# Tuning a nanobody against ribosomal protein eL31

The target is large ribosomal subunit protein eL31.

Target sequence: MSASDFEERVVTIPLRDARAEPNHKRADKAMILIREHLAKHFSVDEDAVRLDPSINEAAWARGRANTPSKIRVRAARFEEEGEAIVEAETAE

Starting nanobody, numbered sequentially along the chain: QLQLVESGGGLVQPGGSLRLSCEASGFIFDQSIMGWYRQAPGKQRELVAFIMAKGVTHYADSVKGRFTISRDNAKNTVYLQMNSLRPEDTAIYYCATNQPDDGGSGSNKMYWGKGTPVTVSS

A model of the two together, with the target as the first chain:
Amino acid sequence: MSASDFEERVVTIPLRDARAEPNHKRADKAMILIREHLAKHFSVDEDAVRLDPSINEAAWARGRANTPSKIRVRAARFEEEGEAIVEAETAE
Amino acid sequence: QLQLVESGGGLVQPGGSLRLSCEASGFIFDQSIMGWYRQAPGKQRELVAFIMAKGVTHYADSVKGRFTISRDNAKNTVYLQMNSLRPEDTAIYYCATNQPDDGGSGSNKMYWGKGTPVTVSS
């Protein structure tokens, strides 16, 4: 795959650690976990990961107290001005 | 039997507009990222734009504000509206998607259409 190609992956991200948080913090923790996982998977800085609102909506779909145990995310890695960036949306 | 068929290219004056279409088959279109690339003579192929399955778009800086990528999932078609065309936009434009390699070890690869030529000349 050349450096100019975008790379698409569907990634399953475990969210169990978010359940350890108080109810009002679970969605924030879930978003942190998702960002961390994608950054590691694609070898980019966390601030280069852009999460579409569909991911936050999926994390909250069953209410604040019922965070899913995992989430499927579709992500694209590409280069913009010489920097690697990841855009992600829900694959649900 | 993945297929990508581009159309809509042609000769146009600077400042003009063209709309490219790409009809897709052989994969689950509405769950796929679709892209447009271009290659000018003597240059490397470059990303022009891509659109994610839920509609998030990205554009190369050189086309931002002039080009618009869109998709119609009911028609399995992705479009590139090209406005304010410049001579440097002259290239063969390719539709592209990243899908699992049927004969590979489970990694994705890029699949390309045959291309549609665009010439911007006074």
């Amino acid at each position: 795959m050349s450096a100019s190609d975008f790379e698409e992956r569907v990634v399953t991200i475990p969210l169990r650690d978010a359940r350890a948080e108080p109810n009002h913090k679970r969605a924030d923790k879930a978003m942190i976990l998702i960002r961390e996982h994608l950054a590691k998977h694609f070898s980019v800085d966390e601030d280069a990961v852009r999460l579409d609102p569909s991911i936050n909506e999926a994390a909250w779909a069953r209410g604040r107290a019922n965070t899913p145990s995992k989430i499927r995310v579709r992500a694209a890695r590409f280069e913009e001005e010489g920097e690697a960036i990841v855009e992600a949306e829900t694959a649900e | 039997q993945l297929q990508l068929v581009e159309s809509g290219g042609g000769l146009v004056q600077p400042g003009g507009s063209l709309r490219l279409s790409c009809e897709a088959s052989g994969f689950i279109f509405d769950q796929s990222i679709m892209g447009w690339y271009r290659q000018a003579p003597g240059k490397q192929r470059e990303l022009v734009a891509f659109i994610m399955a839920k509609g998030v778009t990205h554009y190369a800086d050189s086309v931002k504000g002039r080009f618009t990528i869109s998709r119609d999932n009911a028609k399995n078609t992705v479009y590139l509206q090209m406005n304010s065309l410049r001579p440097e936009d002259t290239a063969i434009y390719y539709c592209a998607t990243n899908q699992p390699d049927d004969g590979g070890s489970g990694s994705n690869k890029m699949y390309w259409g045959k291309g549609t030529p665009v010439t911007v000349s006074s």

Every structure here is computed rather than measured, so read each effect on binding as a prediction.

## Tyrosine in place of Ala53

Problem: The starting nanobody is our first reference. Its Ala53, in CDR2, rests against target Arg74 and makes a backbone hydrogen bond to target Glu89. Does a tyrosine here improve binding?

Solution: No, the prediction is a regression. Tyrosine keeps both contacts, but others shift, and binder Ile33 loses target Arg74. The large ring may disturb the surrounding fit.

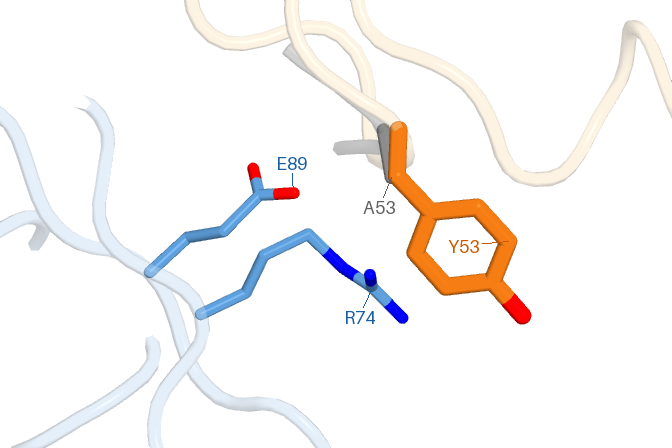
Tyrosine (new, orange) in place of Ala53 (old, gray), with target Arg74 and Glu89 (blue). Throughout, dashed lines are the polar contacts of just the one model drawn; the text follows the consensus of the predictions, so the two can differ.

## Arginine in place of Ile33, tyrosine in place of Phe50

Problem: In CDR1, Ile33 touches target Phe6, Glu8, Arg74 and Ala76. In CDR2, Phe50 lies against target Ala76 and Phe78. Do these substitutions strengthen binding?

Solution: No, predicted binding gets far weaker. The candidate cannot be placed reliably on the target, so there are no contacts to interpret, and neither substitution can be singled out.

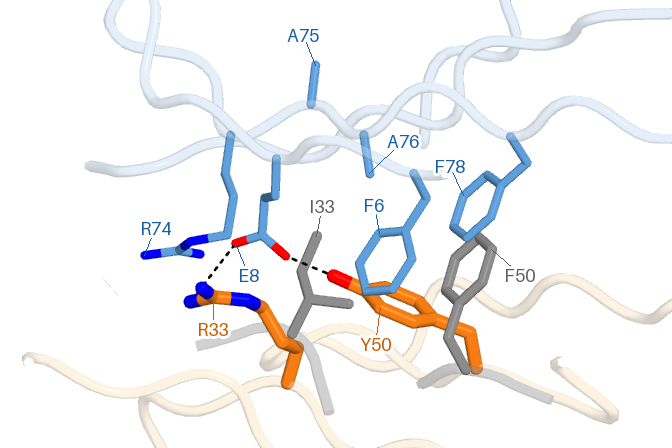
Arginine in place of Ile33 and tyrosine in place of Phe50, with target Phe6, Glu8, Arg74, Ala76 and Phe78.

## Valine in place of Ala53

Problem: Binder Ala53 still sits by target Arg74 and Glu89. True or false: relative to the reference, valine would favor binding.

Solution: True, as modeled, and this candidate becomes the reference. Valine keeps alanine's contacts, while binder Met52 gains target Arg74 and Ala76, though binder Gln31 loses its backbone hydrogen bond to that arginine. A compact, branched side chain probably tightens the local packing.

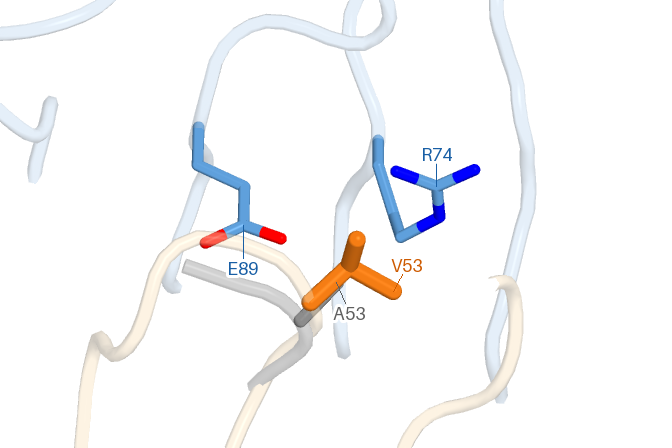
Valine in place of Ala53, with target Arg74 and Glu89.

## Leucine in place of Met110

Problem: Met110, in CDR3, leans on target Asp5 and Phe6. Is the leucine candidate an improvement?

Solution: No, it is a predicted step backward. Leucine touches only Asp5, and binder Tyr37 loses its hydrogen bond to the backbone of target Ser4. Methionine's longer, flexible chain seems better at reaching the aromatic ring.

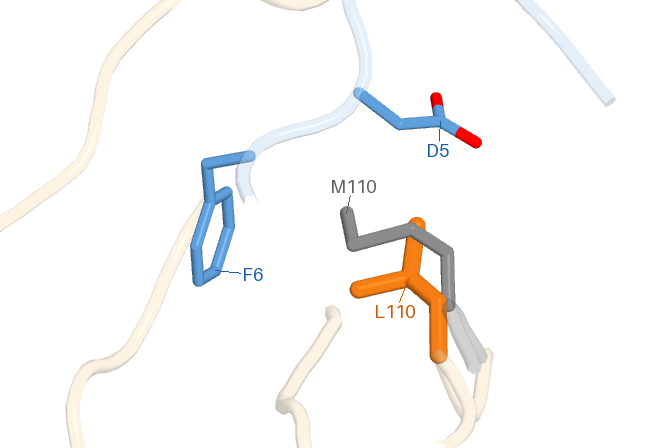
Leucine in place of Met110, with target Asp5 and Phe6.

## Threonine in place of Ser107

Problem: Ser107, in CDR3, makes no lasting contact with the target. Does threonine strengthen binding?

Solution: No, computed binding stays about the same, so serine remains. Threonine finds no steady partner either, which likely leaves its extra methyl group with nothing to do.

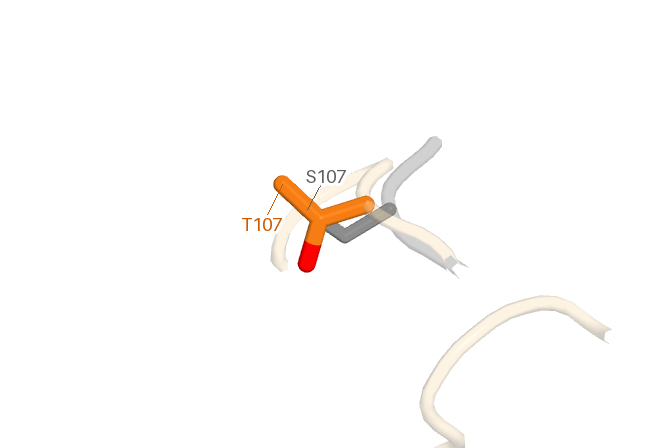
Threonine in place of Ser107, with no target residue near enough to draw.

## Tyrosine in place of Ile33, isoleucine in place of Val56

Problem: Binder Ile33 nestles among target Phe6, Glu8, Arg74 and Ala76, with a backbone hydrogen bond to Glu8. Val56, in CDR2, touches target Asp52. True or false: these larger side chains would favor binding.

Solution: False; they are predicted to disfavor it strongly. Isoleucine adds target Glu87 and Glu89, but tyrosine retains only the packing against Phe6 and Glu8. Binder Tyr37 also loses its hydrogen bonds to the target backbone. Crowding at position 33 is plausible, though the pair does not isolate it.

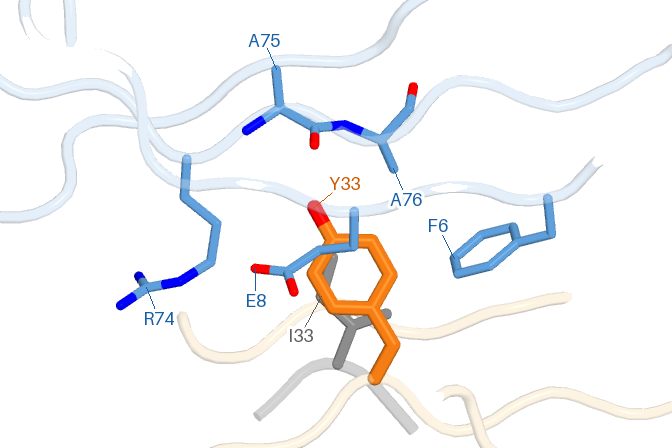
Tyrosine in place of Ile33, with target Phe6, Glu8, Arg74, Ala75 and Ala76.

## Glutamate in place of Val53, arginine in place of Lys54

Problem: Both CDR2 residues hydrogen-bond through their backbones to target Glu89. Val53 also touches target Arg74, while Lys54 lies along target Glu89 and Thr90 and bonds to the backbone of Glu92. Does this candidate improve binding?

Solution: No, the model shows a large regression. Glutamate forms a salt bridge with Arg74 but sits near the negative Glu89, and arginine drops the Glu92 bond. Charge repulsion may outweigh the salt bridge, although either substitution could contribute.

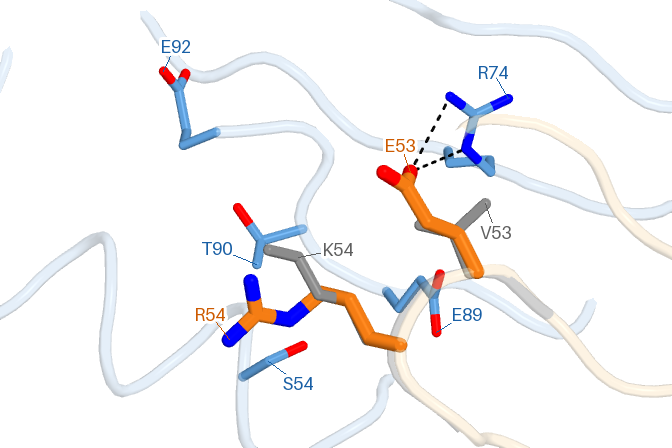
Glutamate in place of Val53 and arginine in place of Lys54, with target Arg74, Glu89, Thr90 and Glu92.

## Asparagine in place of Gly35, leucine in place of Val53

Problem: Gly35, in CDR1, only grazes target Phe6, and binder Val53 meets target Arg74 and Glu89. Does this pair strengthen binding?

Solution: No, predicted binding hardly moves, and the reference stands. Asparagine settles against Phe6 and leucine preserves valine's contacts, but binder Ile33 loses target Ala76 and its hydrogen bond to target Glu8. Gains and losses may cancel.

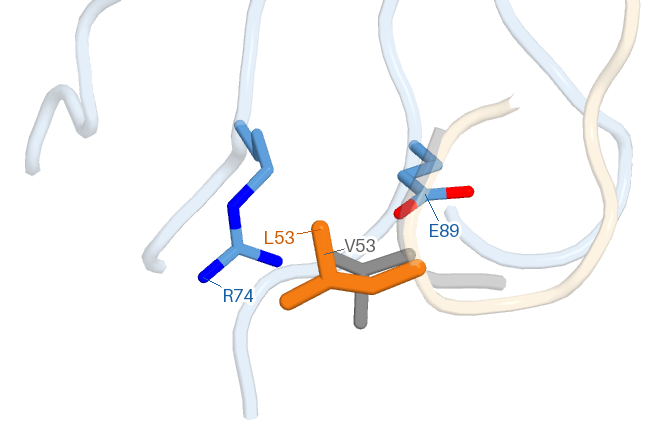
Leucine in place of Val53, with target Arg74 and Glu89.

## Threonine in place of Ile33

Problem: Binder Ile33 presents a purely hydrophobic side chain to target Phe6, Glu8, Arg74 and Ala76. True or false: the smaller, polar threonine would favor binding.

Solution: True, by prediction, and Thr33 joins Val53 in the reference. Threonine's packing narrows to Phe6, but it keeps the backbone hydrogen bond to Glu8 and adds one from its side chain. Binder Gln31 also bonds to target Arg74. Having both a methyl and a hydroxyl probably suits this partly aromatic, partly charged patch.

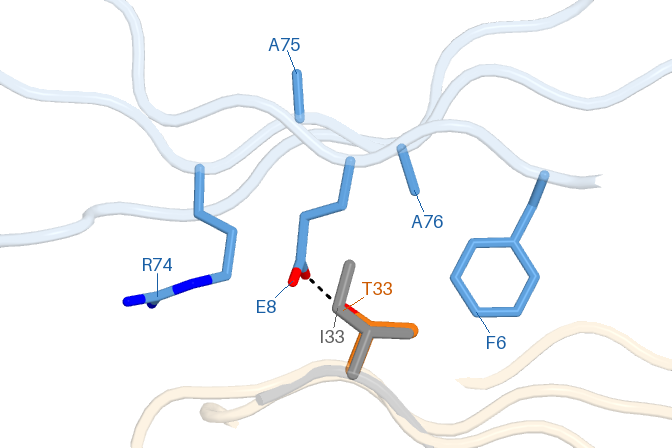
Threonine in place of Ile33, with target Phe6, Glu8, Arg74, Ala75 and Ala76.

## Asparagine in place of Thr33, glutamate in place of Asn98

Problem: Binder Thr33 links target Phe6 and Glu8. Asn98, in CDR3, lies along the same stretch and hydrogen-bonds to the backbone of both. Does this candidate represent an improvement?

Solution: No; modeled binding is neither better nor worse, and neither substitution is kept. The nanobody shifts position, with Asn33 bonding to target Glu8 and Glu98 bringing a like charge near it. New contacts with target Glu80 and Ile85 may compensate.

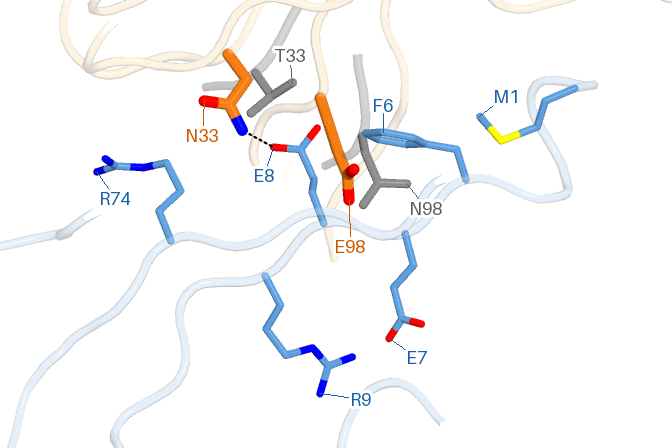
Asparagine in place of Thr33 and glutamate in place of Asn98, with target Phe6, Glu7, Glu8 and Arg74.

## Arginine in place of Gly35

Problem: Binder Gly35 has no side chain and just brushes target Phe6. Does arginine strengthen binding?

Solution: No, binding is expected to stay level, so glycine remains. Arginine lies against Phe6, but binder Thr33 loses that contact and its backbone bond to target Glu8. This looks like an even trade.

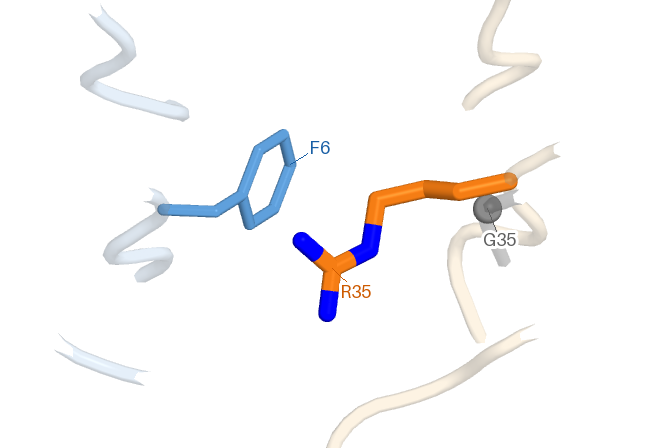
Arginine in place of Gly35, with target Phe6.

## Leucine in place of Lys54, tyrosine in place of His58

Problem: In CDR2, Lys54 contacts target Glu89 and Thr90, and His58 rests on target Phe78. True or false: this pair would favor binding over the reference.

Solution: False; predicted binding is essentially unaffected, and the reference holds. Leucine keeps the backbone bond to Glu89 but loses Thr90, while tyrosine adds target Glu80. The positive charge at binder position 54 appears dispensable, at least in this pairing.

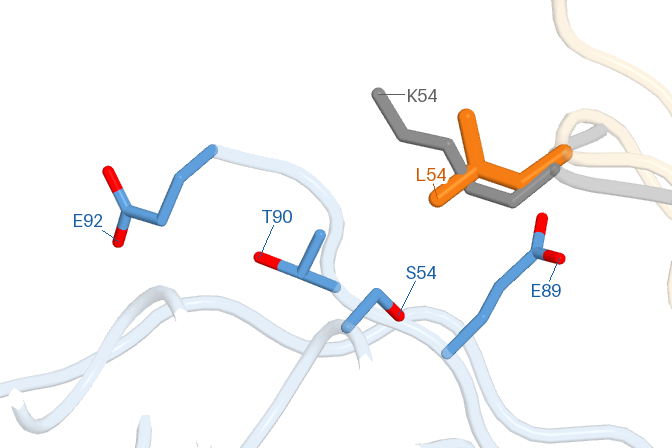
Leucine in place of Lys54, with target Ser54, Glu89, Thr90 and Glu92.

## Alanine in place of Thr33, lysine in place of Met110

Problem: Binder Thr33 touches target Phe6 and bonds to Glu8, while binder Met110 covers target Asp5 and Phe6. Is this candidate an improvement?

Solution: No, it is predicted to be far worse. Alanine lacks the side-chain bond to Glu8. Lysine forms a salt bridge with Asp5 and bonds to the backbone of Phe6, but no longer packs against that residue. Either loss could matter, and the new polar contacts apparently cannot make up the difference.

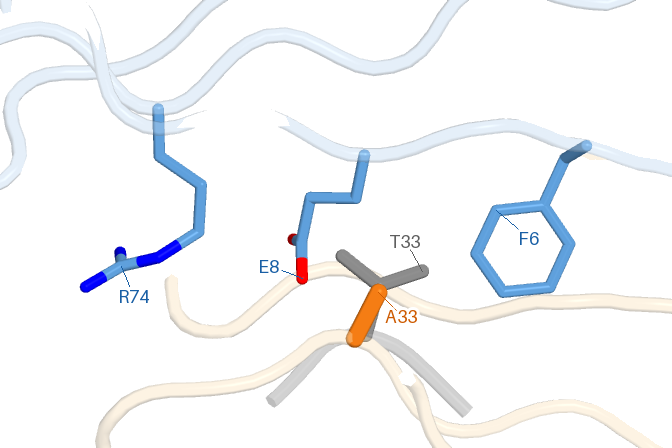
Alanine in place of Thr33, with target Phe6, Glu8 and Arg74.

## Lysine in place of Ser107

Problem: In the current reference, binder Ser107 skims target Arg9. Does lysine make binding stronger?

Solution: No, computed binding is much the same, and serine stays. Lysine makes no stable target contact, so its charge probably sits in solvent.

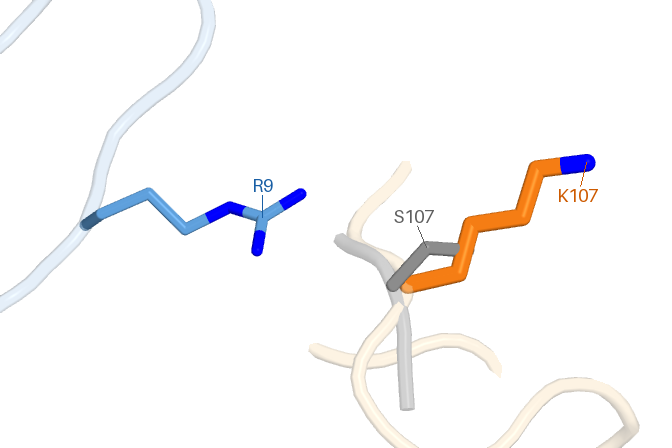
Lysine in place of Ser107, with target Arg9.

## Valine in place of Phe50, phenylalanine in place of Asn108

Problem: Binder Phe50 contacts target Ala76, Phe78 and Glu87. Asn108, in CDR3, touches target Arg9 and hydrogen-bonds to the backbone of Glu8. True or false: these substitutions would favor binding.

Solution: True, in the model, and both enter the reference. Valine contacts target Phe6 and Phe78, and phenylalanine spreads across target Glu8, Arg9 and Val10. Framework Leu47 gains target Asp5 and Phe6. Broader packing seems to outweigh the hydrogen bonds lost, though the credit belongs to the pair.

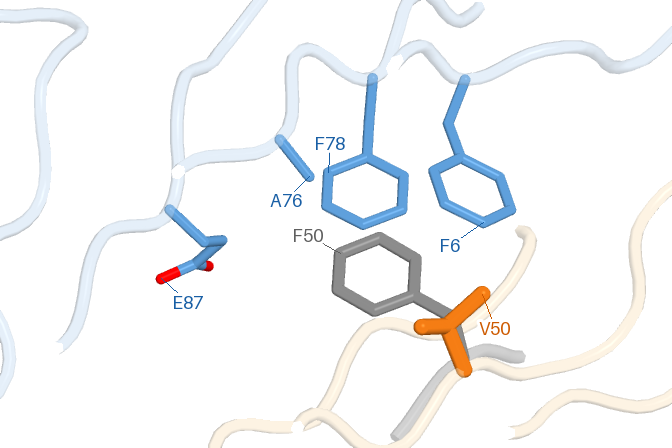
Valine in place of Phe50, with target Phe6, Ala76, Phe78 and Glu87.

## Isoleucine in place of Phe108

Problem: Binder Phe108 spans target Glu8, Arg9 and Val10. Does isoleucine, another hydrophobic residue, improve binding?

Solution: No, a regression is predicted. Isoleucine reaches only Glu8, suggesting that hydrophobicity alone is not enough and that the ring's length and flat face matter.

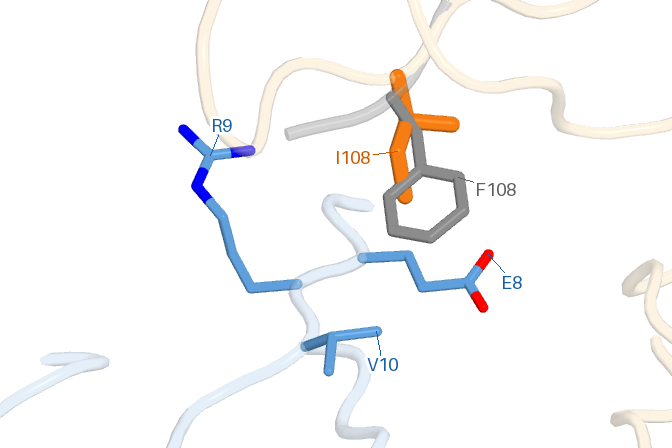
Isoleucine in place of Phe108, with target Glu8, Arg9 and Val10.

## Arginine in place of Lys54

Problem: Binder Lys54 lies against target Glu89 and Thr90, with a backbone hydrogen bond to Glu89. Does arginine on its own strengthen binding?

Solution: No, predicted binding stays about the same, and lysine is retained. Arginine keeps those contacts and adds target Ser54. This points to glutamate at binder position 53 as the likelier cause of the earlier pair's decline, though the reference has since changed.

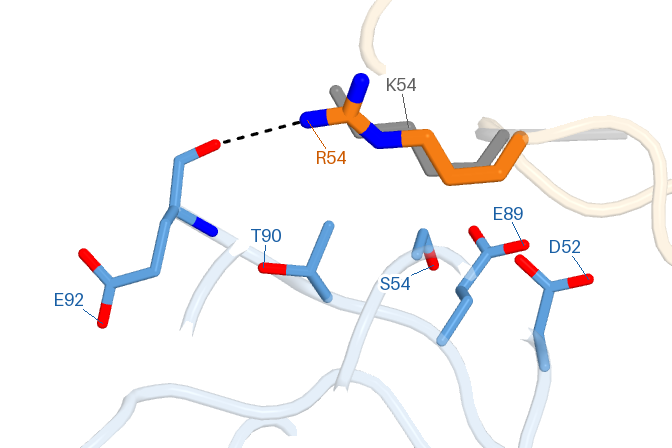
Arginine in place of Lys54, with target Asp52, Ser54, Glu89, Thr90 and Glu92.

## What this target wants from a binder

The best design overall carries threonine in place of Ile33, valine in place of Phe50, valine in place of Ala53 and phenylalanine in place of Asn108. It is predicted to bind far better than the starting nanobody, and its interface is modeled with confidence.

Final sequence: QLQLVESGGGLVQPGGSLRLSCEASGFIFDQSTMGWYRQAPGKQRELVAVIMVKGVTHYADSVKGRFTISRDNAKNTVYLQMNSLRPEDTAIYYCATNQPDDGGSGSFKMYWGKGTPVTVSS

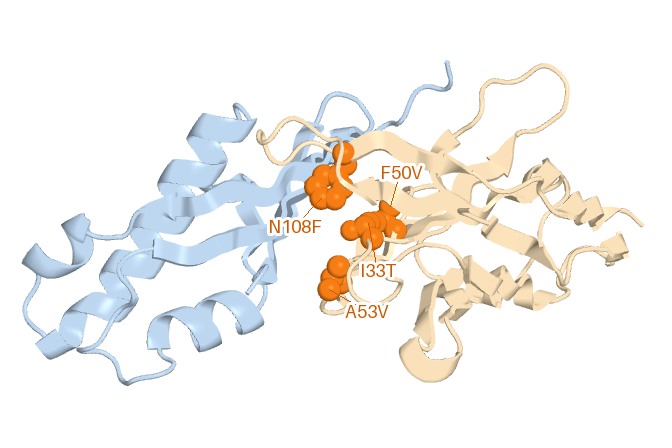
The whole final complex, with the target in pale blue, the binder in pale orange and the side chains that differ from the start as orange spheres.

The predictions favor hydrophobic cover for target Phe6 and Phe78, supplied by binder Leu47, Val50 and Met110 with help from His58. At binder position 33 they favor a small polar side chain, threonine, that can touch target Phe6 while hydrogen-bonding to Glu8, as binder Asn98 also does. At position 108, alongside Val50, they prefer an aromatic ring stretching from target Glu8 to Val10.

In CDR2, the modeled interface rests on Met52 and a modest aliphatic residue at position 53, both against target Arg74, and on backbone hydrogen bonds from positions 53 and 54 to target Glu89. Binder positions 35, 54 and 107 can accept other side chains, but show no predicted gain.

The predictions argue against tyrosine at binder position 53, isoleucine at 108 and leucine at 110. With less certainty, since the evidence comes from paired substitutions, they also warn against arginine, tyrosine or alanine at 33, glutamate at 53 and lysine at 110. Both candidates that add a salt bridge fare far worse in the models, so a nearby opposite charge on this target is not reason enough to give up a well-fitting side chain.